How does a binder grip a surface where greasy side chains lie among acids and lysines? It has to cover the nonpolar patches without leaving nearby charges stranded. That is the problem posed by this site on the gamma subunit of glutaconyl-CoA decarboxylase from Clostridia.

Target sequence: MSVAVNAPMAGKLVSIDVKVGDKVKKNDPLATLEAMKMFIKVFSPADGTVAAISAEADTNVDPTKVIMTLE

Starting nanobody (VHH): QVQLQESGGGLVQPGGSLRLSCAASGFPLRRYDMSWVRQAPEKGLEWVSTIDNKGDRIYYKDSVKGRFTVSRDNAKNTLYLQMNSLKPEDAAQYYCARVLWFFYDDEIVGIDLRGQGTQVTVSS

Here is the predicted structure of the unmutated complex.
């Protein structure tokens, strides 16, 4: 089952902190977002393995943007 | 078991230096932003410094800028704080902390894990 990881809010994606193939657990940090003068982590919604990364660091994102997928 | 273990504290004269270490176990440090925070007697927890997971974005409390340097060695799963030109007001229990979020303009940090701390004492 493929799980999309979206940005939790509008902001700038400042880093992607995992690579394709990494195993992650629910609530592991996957990426860093800058919003409202705040650095926050984008957390995994589920256990899984990073299947694809579809966003680039240093770009603007919002909740409609899929950052990566887990399988 | 996830944990953080601080070390390197001690007694130092005003103007002296110490290097604190923070060993992380049970999780890969490279995925987390980290902070140093401190607590002096009769005071709340005070933010000192934040360093992002790659070591590219680094922030310091104004009163320690130019004197303290935070760094990390992700391959060794270790965070460091080099403290130079120590002042009596720097005396505190120092904790390394795993960061959930950080307001860089207001310098307020949210943390979900810290160690037992290491004591820094600056003698008069």
């Amino acid at each position: 089952m493929s799980v999309a990881v979206n940005a939790p809010m509008a902001g700038k994606l400042v880093s992607i902190d995992v690579k394709v193939g990494d195993k992650v657990k629910k609530n592991d940090p996957l990426a860093t977002l800058e919003a409202m003068k705040m650095f926050i982590k984008v957390f995994s919604p589920a256990d899984g393995t990073v299947a694809a990364i579809s966003a680039e660091a240093d770009t603007n994102v919002d909740p409609t943007k899929v950052i990566m997928t887990l399988e | 078991q996830v944990q953080l273990q601080e070390s390197g504290g001690g007694l130092v004269q005003p103007g002296g230096s110490l290097r604190l270490s923070c060993a992380a176990s049970g999780f890969p440090l490279r995925r987390y932003d980290m902070s140093w925070v401190r607590q002096a007697p009769e005071k709340g927890l005070e933010w000192v410094s934040t360093i992002d997971n790659k070591g590219d974005r680094i922030y310091y409390k104004d009163s320690v800028k130019g004197r303290f340097t935070v760094s990390r060695d992700n391959a060794k799963n270790t965070l460091y704080l080099q403290m130079n030109s120590l002042k009596p007001e720097d005396a505190a229990q120092y904790y390394c902390a795993r960061v959930l979020w950080f307001f860089y303009d207001d310098e307020i940090v949210g943390i979900d894990l810290r160690g037992q701390g290491t004591q820094v004492t600056v003698s008069s």

All structures and binding outcomes here come from computation, and none has been measured. Numbering runs sequentially along each chain, not by an antibody scheme. Every mutation is in the binder, and each step is compared with the running best, initially the starting nanobody.

## Step 1: Y32W

What does Y32W do in CDR1? Predicted affinity rises, and this variant becomes the running best. Tyrosine rests against the target's P29, whereas tryptophan reaches both P29 and F43, so the larger ring probably helps by bridging them. The binder's D33 also settles against its salt-bridge partner, target K41.

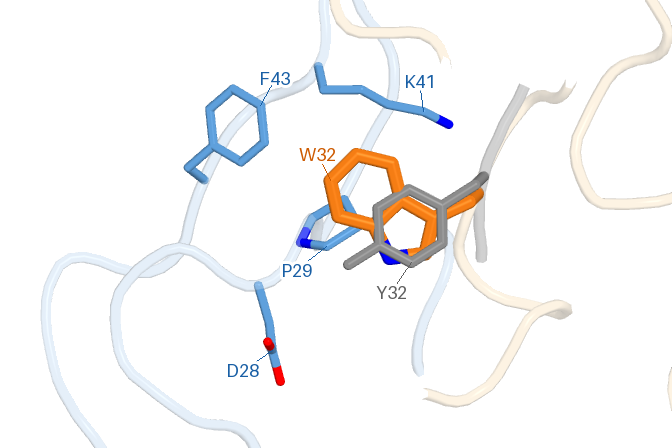
Y32W, with the old side chain gray, the new one orange, and target D28, P29, K41 and F43 blue. Each close-up shows one of several predicted models, with close polar atoms joined by dashes; a bond that most other predictions lack is treated as absent in the text.

## Step 2: W32I

What happens with W32I? Predicted affinity falls sharply, so W32 stays. The model cannot place this binder reliably, but a short, branched side chain presumably fails to span target P29 and F43.

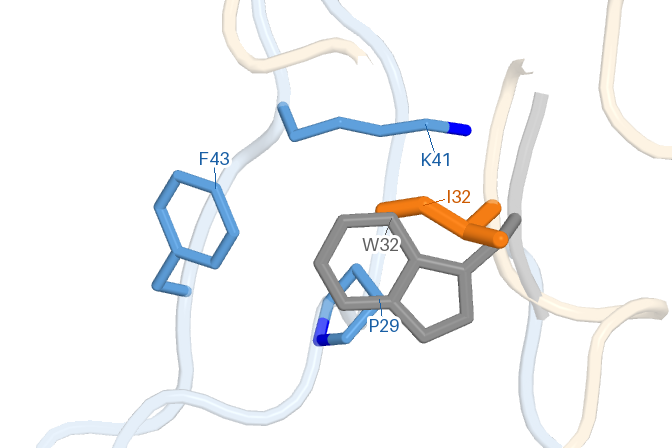
W32I beside target P29, K41 and F43.

## Step 3: R31Y

How does the neighboring mutation R31Y fare? Predicted affinity holds about level, and R31 is retained. Arginine touches target V18, forms salt bridges with D22 and D28, and hydrogen-bonds to the K23 backbone. Tyrosine simply lies against target V18 and P29, which apparently offsets the lost polar bonds.

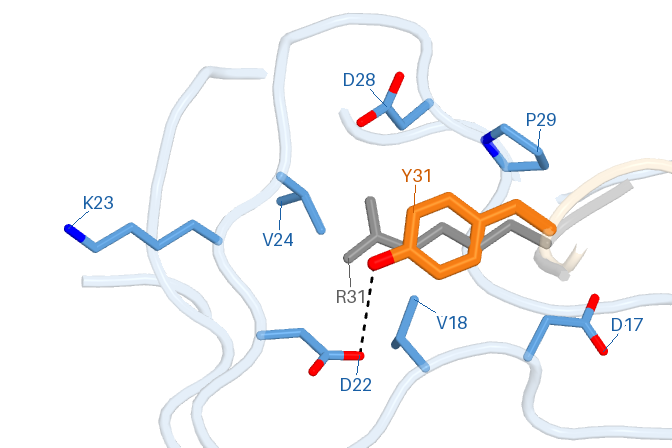
R31Y among target V18, D22, D28 and P29.

## Step 4: R31H and V99S

What if R31H comes with V99S in CDR3? Predicted affinity falls, and neither is kept. Histidine gives up arginine's polar bonds and meets target V18 and P29, while binder position 99 only grazes target K41 with either side chain. The cost could lie with either mutation.

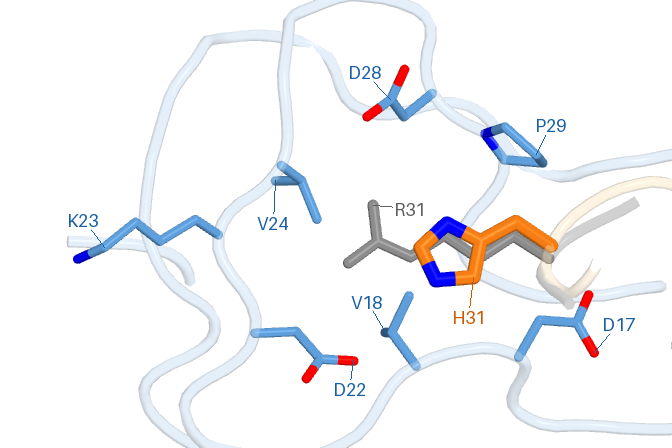
R31H near target V18, D22, D28 and P29.

## Step 5: L100I

Does L100I in CDR3 make a difference? Predicted affinity is essentially unchanged, so L100 remains. Both isomers sit against target F43, which seems indifferent to where this side chain branches.

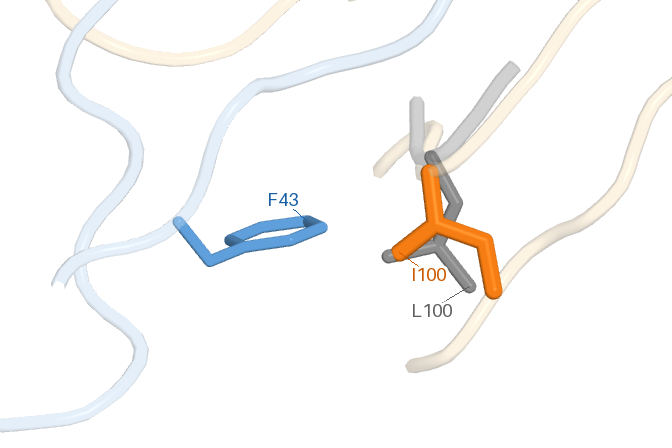
L100I next to target F43.

## Step 6: R57I and Y59M

What follows from R57I and Y59M in CDR2? The pair lowers predicted affinity and is dropped. Both original residues touch target F39; isoleucine still does, but methionine finds no lasting partner. Contacts shift elsewhere too: binder N53 gains a hydrogen bond to target K41, while binder Y104 leaves target M38. Losing the ring at 59 may matter, though it is not tested alone.

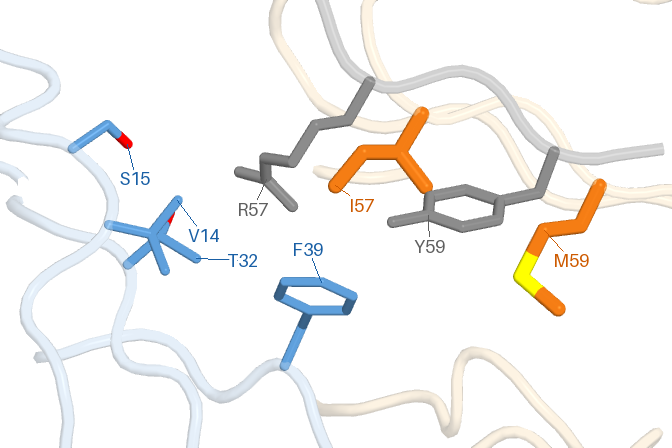
R57I and Y59M with target V14, S15, T32 and F39.

## Step 7: W32I and D105Q

How does W32I behave alongside D105Q in CDR3? Predicted affinity falls steeply, leaving the running best in place. No dependable bound structure emerges. The mutations remove both the ring covering target P29 and F43 and the charge paired with target K37. W32I alone already causes a large fall, so this says little about D105Q.

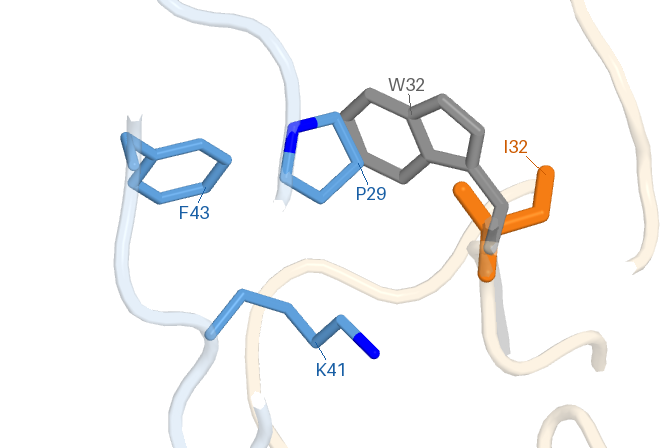
W32I with target P29, K41 and F43.

## Step 8: F102L

What is the effect of F102L in CDR3? Predicted affinity falls, and F102 stays. The backbone hydrogen bond to target F39 survives, but binder Y104 loses its packing against target E34 and M38. Phenylalanine may therefore help indirectly, by shaping the loop.

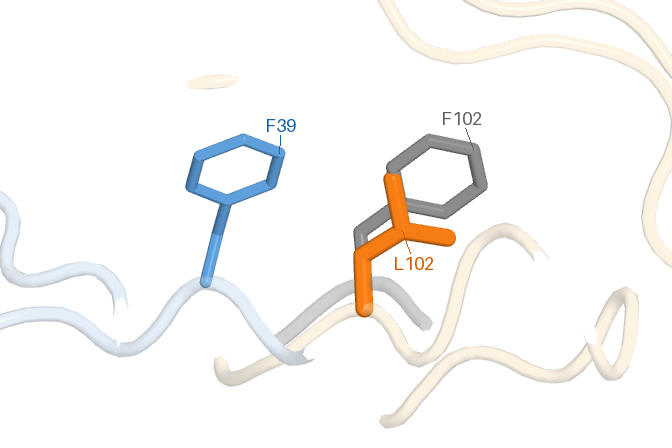
F102L beside target F39.

## Step 9: R31W

What does R31W bring? Predicted affinity barely moves, and the mutation is set aside. Tryptophan trades arginine's polar bonds for a spread across target V18, D22, V24, D28 and P29, plus a backbone hydrogen bond to K41. Binder R30 takes up a salt bridge with target D22. A wider footprint need not be a better one.

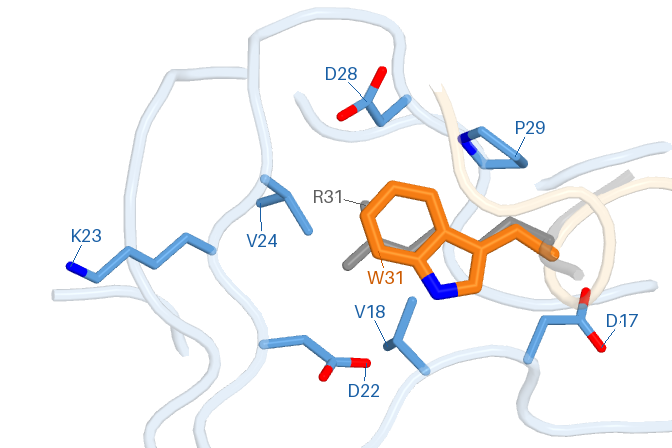
R31W amid target V18, D22, V24, D28 and P29.

## Step 10: K54V

Does K54V in CDR2 change anything? Predicted affinity stays much the same, and K54 is kept. Lysine only brushes target I16 and valine makes no consistent contact, so there seems to be little to lose.

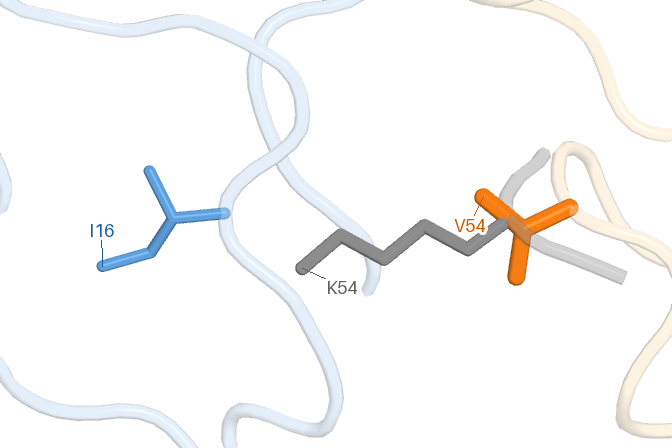
K54V near target I16.

## Step 11: R31L

How does R31L fare? Predicted affinity rises sharply, making this the running best. Leucine abandons arginine's salt bridges and nestles against target D28 and P29. A compact nonpolar group may fit here better than a ring, while avoiding the cost of stripping water from a charge. The contacts alone do not explain the size of the gain.

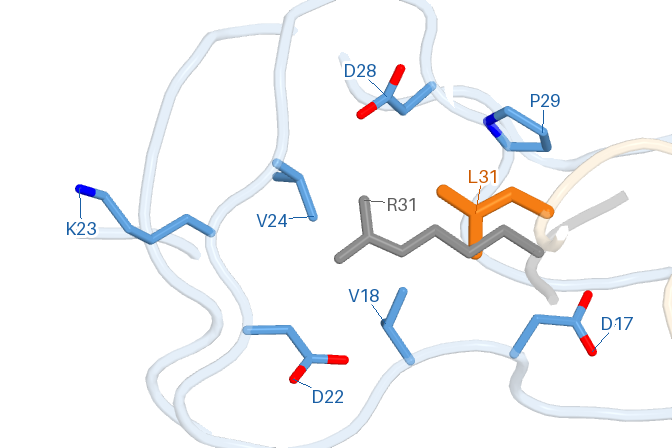
R31L among target V18, D22, D28 and P29.

## Step 12: L100F

What happens with L100F? Predicted affinity falls, so leucine stays. Either residue contacts target F43. With the ring, binder Y59 loses target F39, although binder N53, W101 and F102 gain contacts. The extra bulk may shift the binder unfavorably, but these mixed changes leave the cause uncertain.

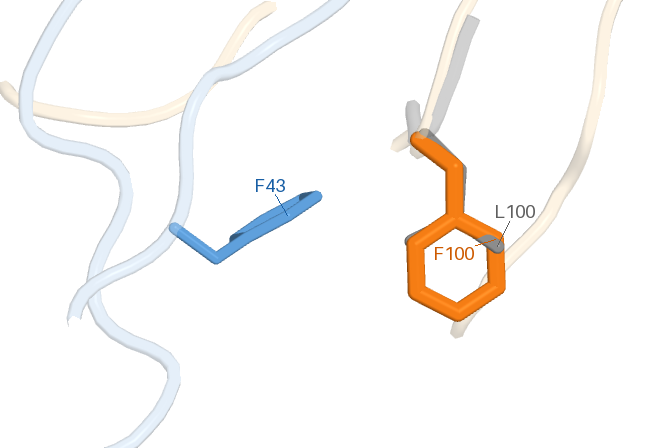
L100F next to target F43.

## Step 13: L31D and F103L

What comes of pairing L31D with F103L in CDR3? There is a large fall in predicted affinity, and both are discarded. Aspartate loses leucine's snug contact with target D28 and P29, merely skimming P29 and K41. Binder position 103 still touches target M38. Repulsion between the new aspartate and the target's acidic patch is plausible, though F103L may contribute.

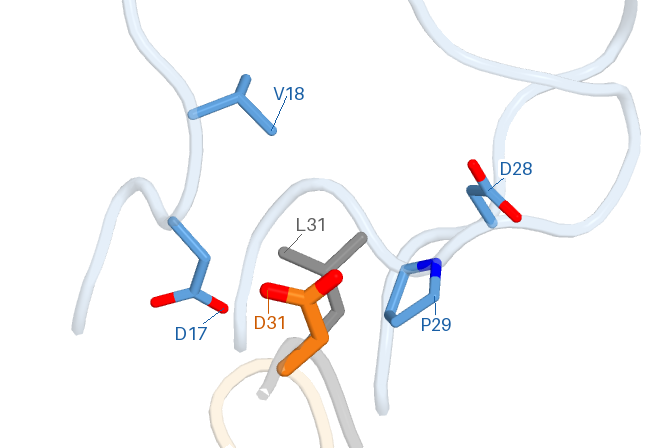
L31D with target D17, V18, D28 and P29.

## Step 14: L100Y and D105Q

How do L100Y and D105Q work together? Predicted affinity falls a long way, and the running best stands. Tyrosine keeps contact with target F43 and adds a backbone hydrogen bond with K41, but glutamine loses the salt bridge to target K37 and scarcely reaches it. The bulkier ring, the missing charge or both could be responsible.

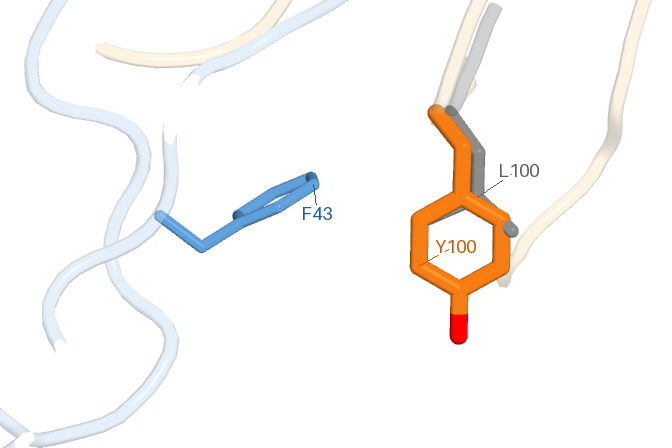
L100Y beside target F43.

## Step 15: F102V and D105L

What about F102V with D105L? Predicted affinity falls, so neither carries forward. Valine preserves the backbone bond to target F39, while leucine loses both the packing and the salt bridge with target K37. That loss may hurt, but step 8 suggests that removing the ring at 102 could too.

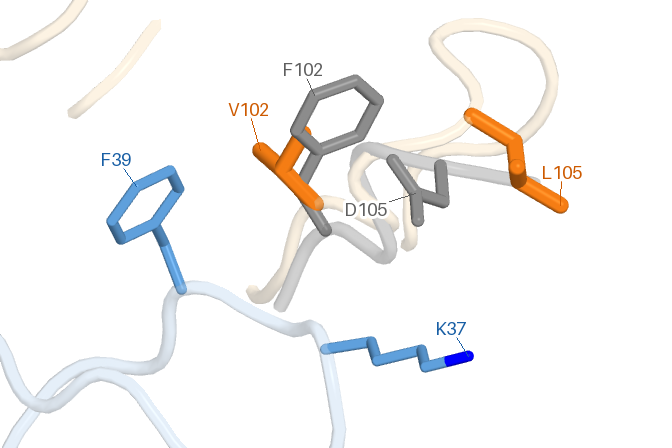
F102V and D105L with target K37 and F39.

## Step 16: K54R and F103D

What do K54R and F103D do together? Predicted affinity rises, and both join the running best. Where lysine hardly reaches target D17, arginine hydrogen-bonds to the backbone of target I16. Aspartate maintains the contact with target M38, and binder W101 gains target I40. The new hydrogen bond is a plausible contributor, but neither mutation is tested alone.

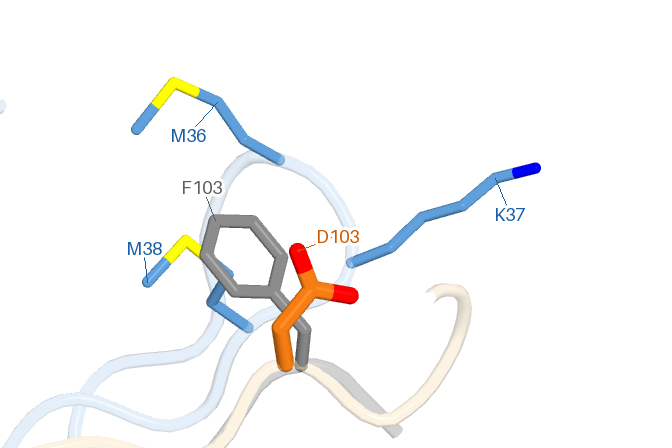
F103D near target M36, K37 and M38.

## The resulting design

The best design overall comes from step 16. It carries R31L, Y32W, K54R and F103D, and its predicted affinity is far above that of the start, with a confidently modelled interface.

Final sequence: QVQLQESGGGLVQPGGSLRLSCAASGFPLRLWDMSWVRQAPEKGLEWVSTIDNRGDRIYYKDSVKGRFTVSRDNAKNTLYLQMNSLKPEDAAQYYCARVLWFDYDDEIVGIDLRGQGTQVTVSS

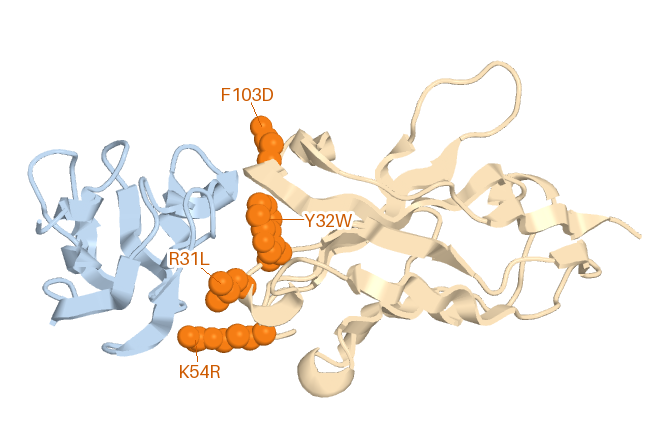
The final complex, with the target pale blue, the binder pale orange and side chains that differ from the start as orange spheres.

What does this target want from a binder? In CDR1, the predictions favor leucine at 31 against target D28 and P29, and tryptophan at 32 across target P29 and F43. Beside them, binder D33, which is never varied, pairs with target K41.

In CDR3, they favor an aliphatic residue at 100 against target F43, and phenylalanine at 102, whose backbone bonds to target F39. Binder W101 and Y104, also unvaried, cover the area around target M38, with Y104 hydrogen-bonding to target E34 and the K37 backbone. Aspartate at 105 seems worth keeping near target K37, though it is only replaced in paired mutations and its salt bridge is absent from the final model. In CDR2, R57 and Y59 rest on target F39, and arginine at 54 is favored in combination with aspartate at 103.

The predictions argue against isoleucine at 32, an aromatic ring at 100 and a smaller aliphatic residue at 102, and less certainly against an acid at 31. Overall, they favor side chains that fit their patch of the target over those that simply touch more of it.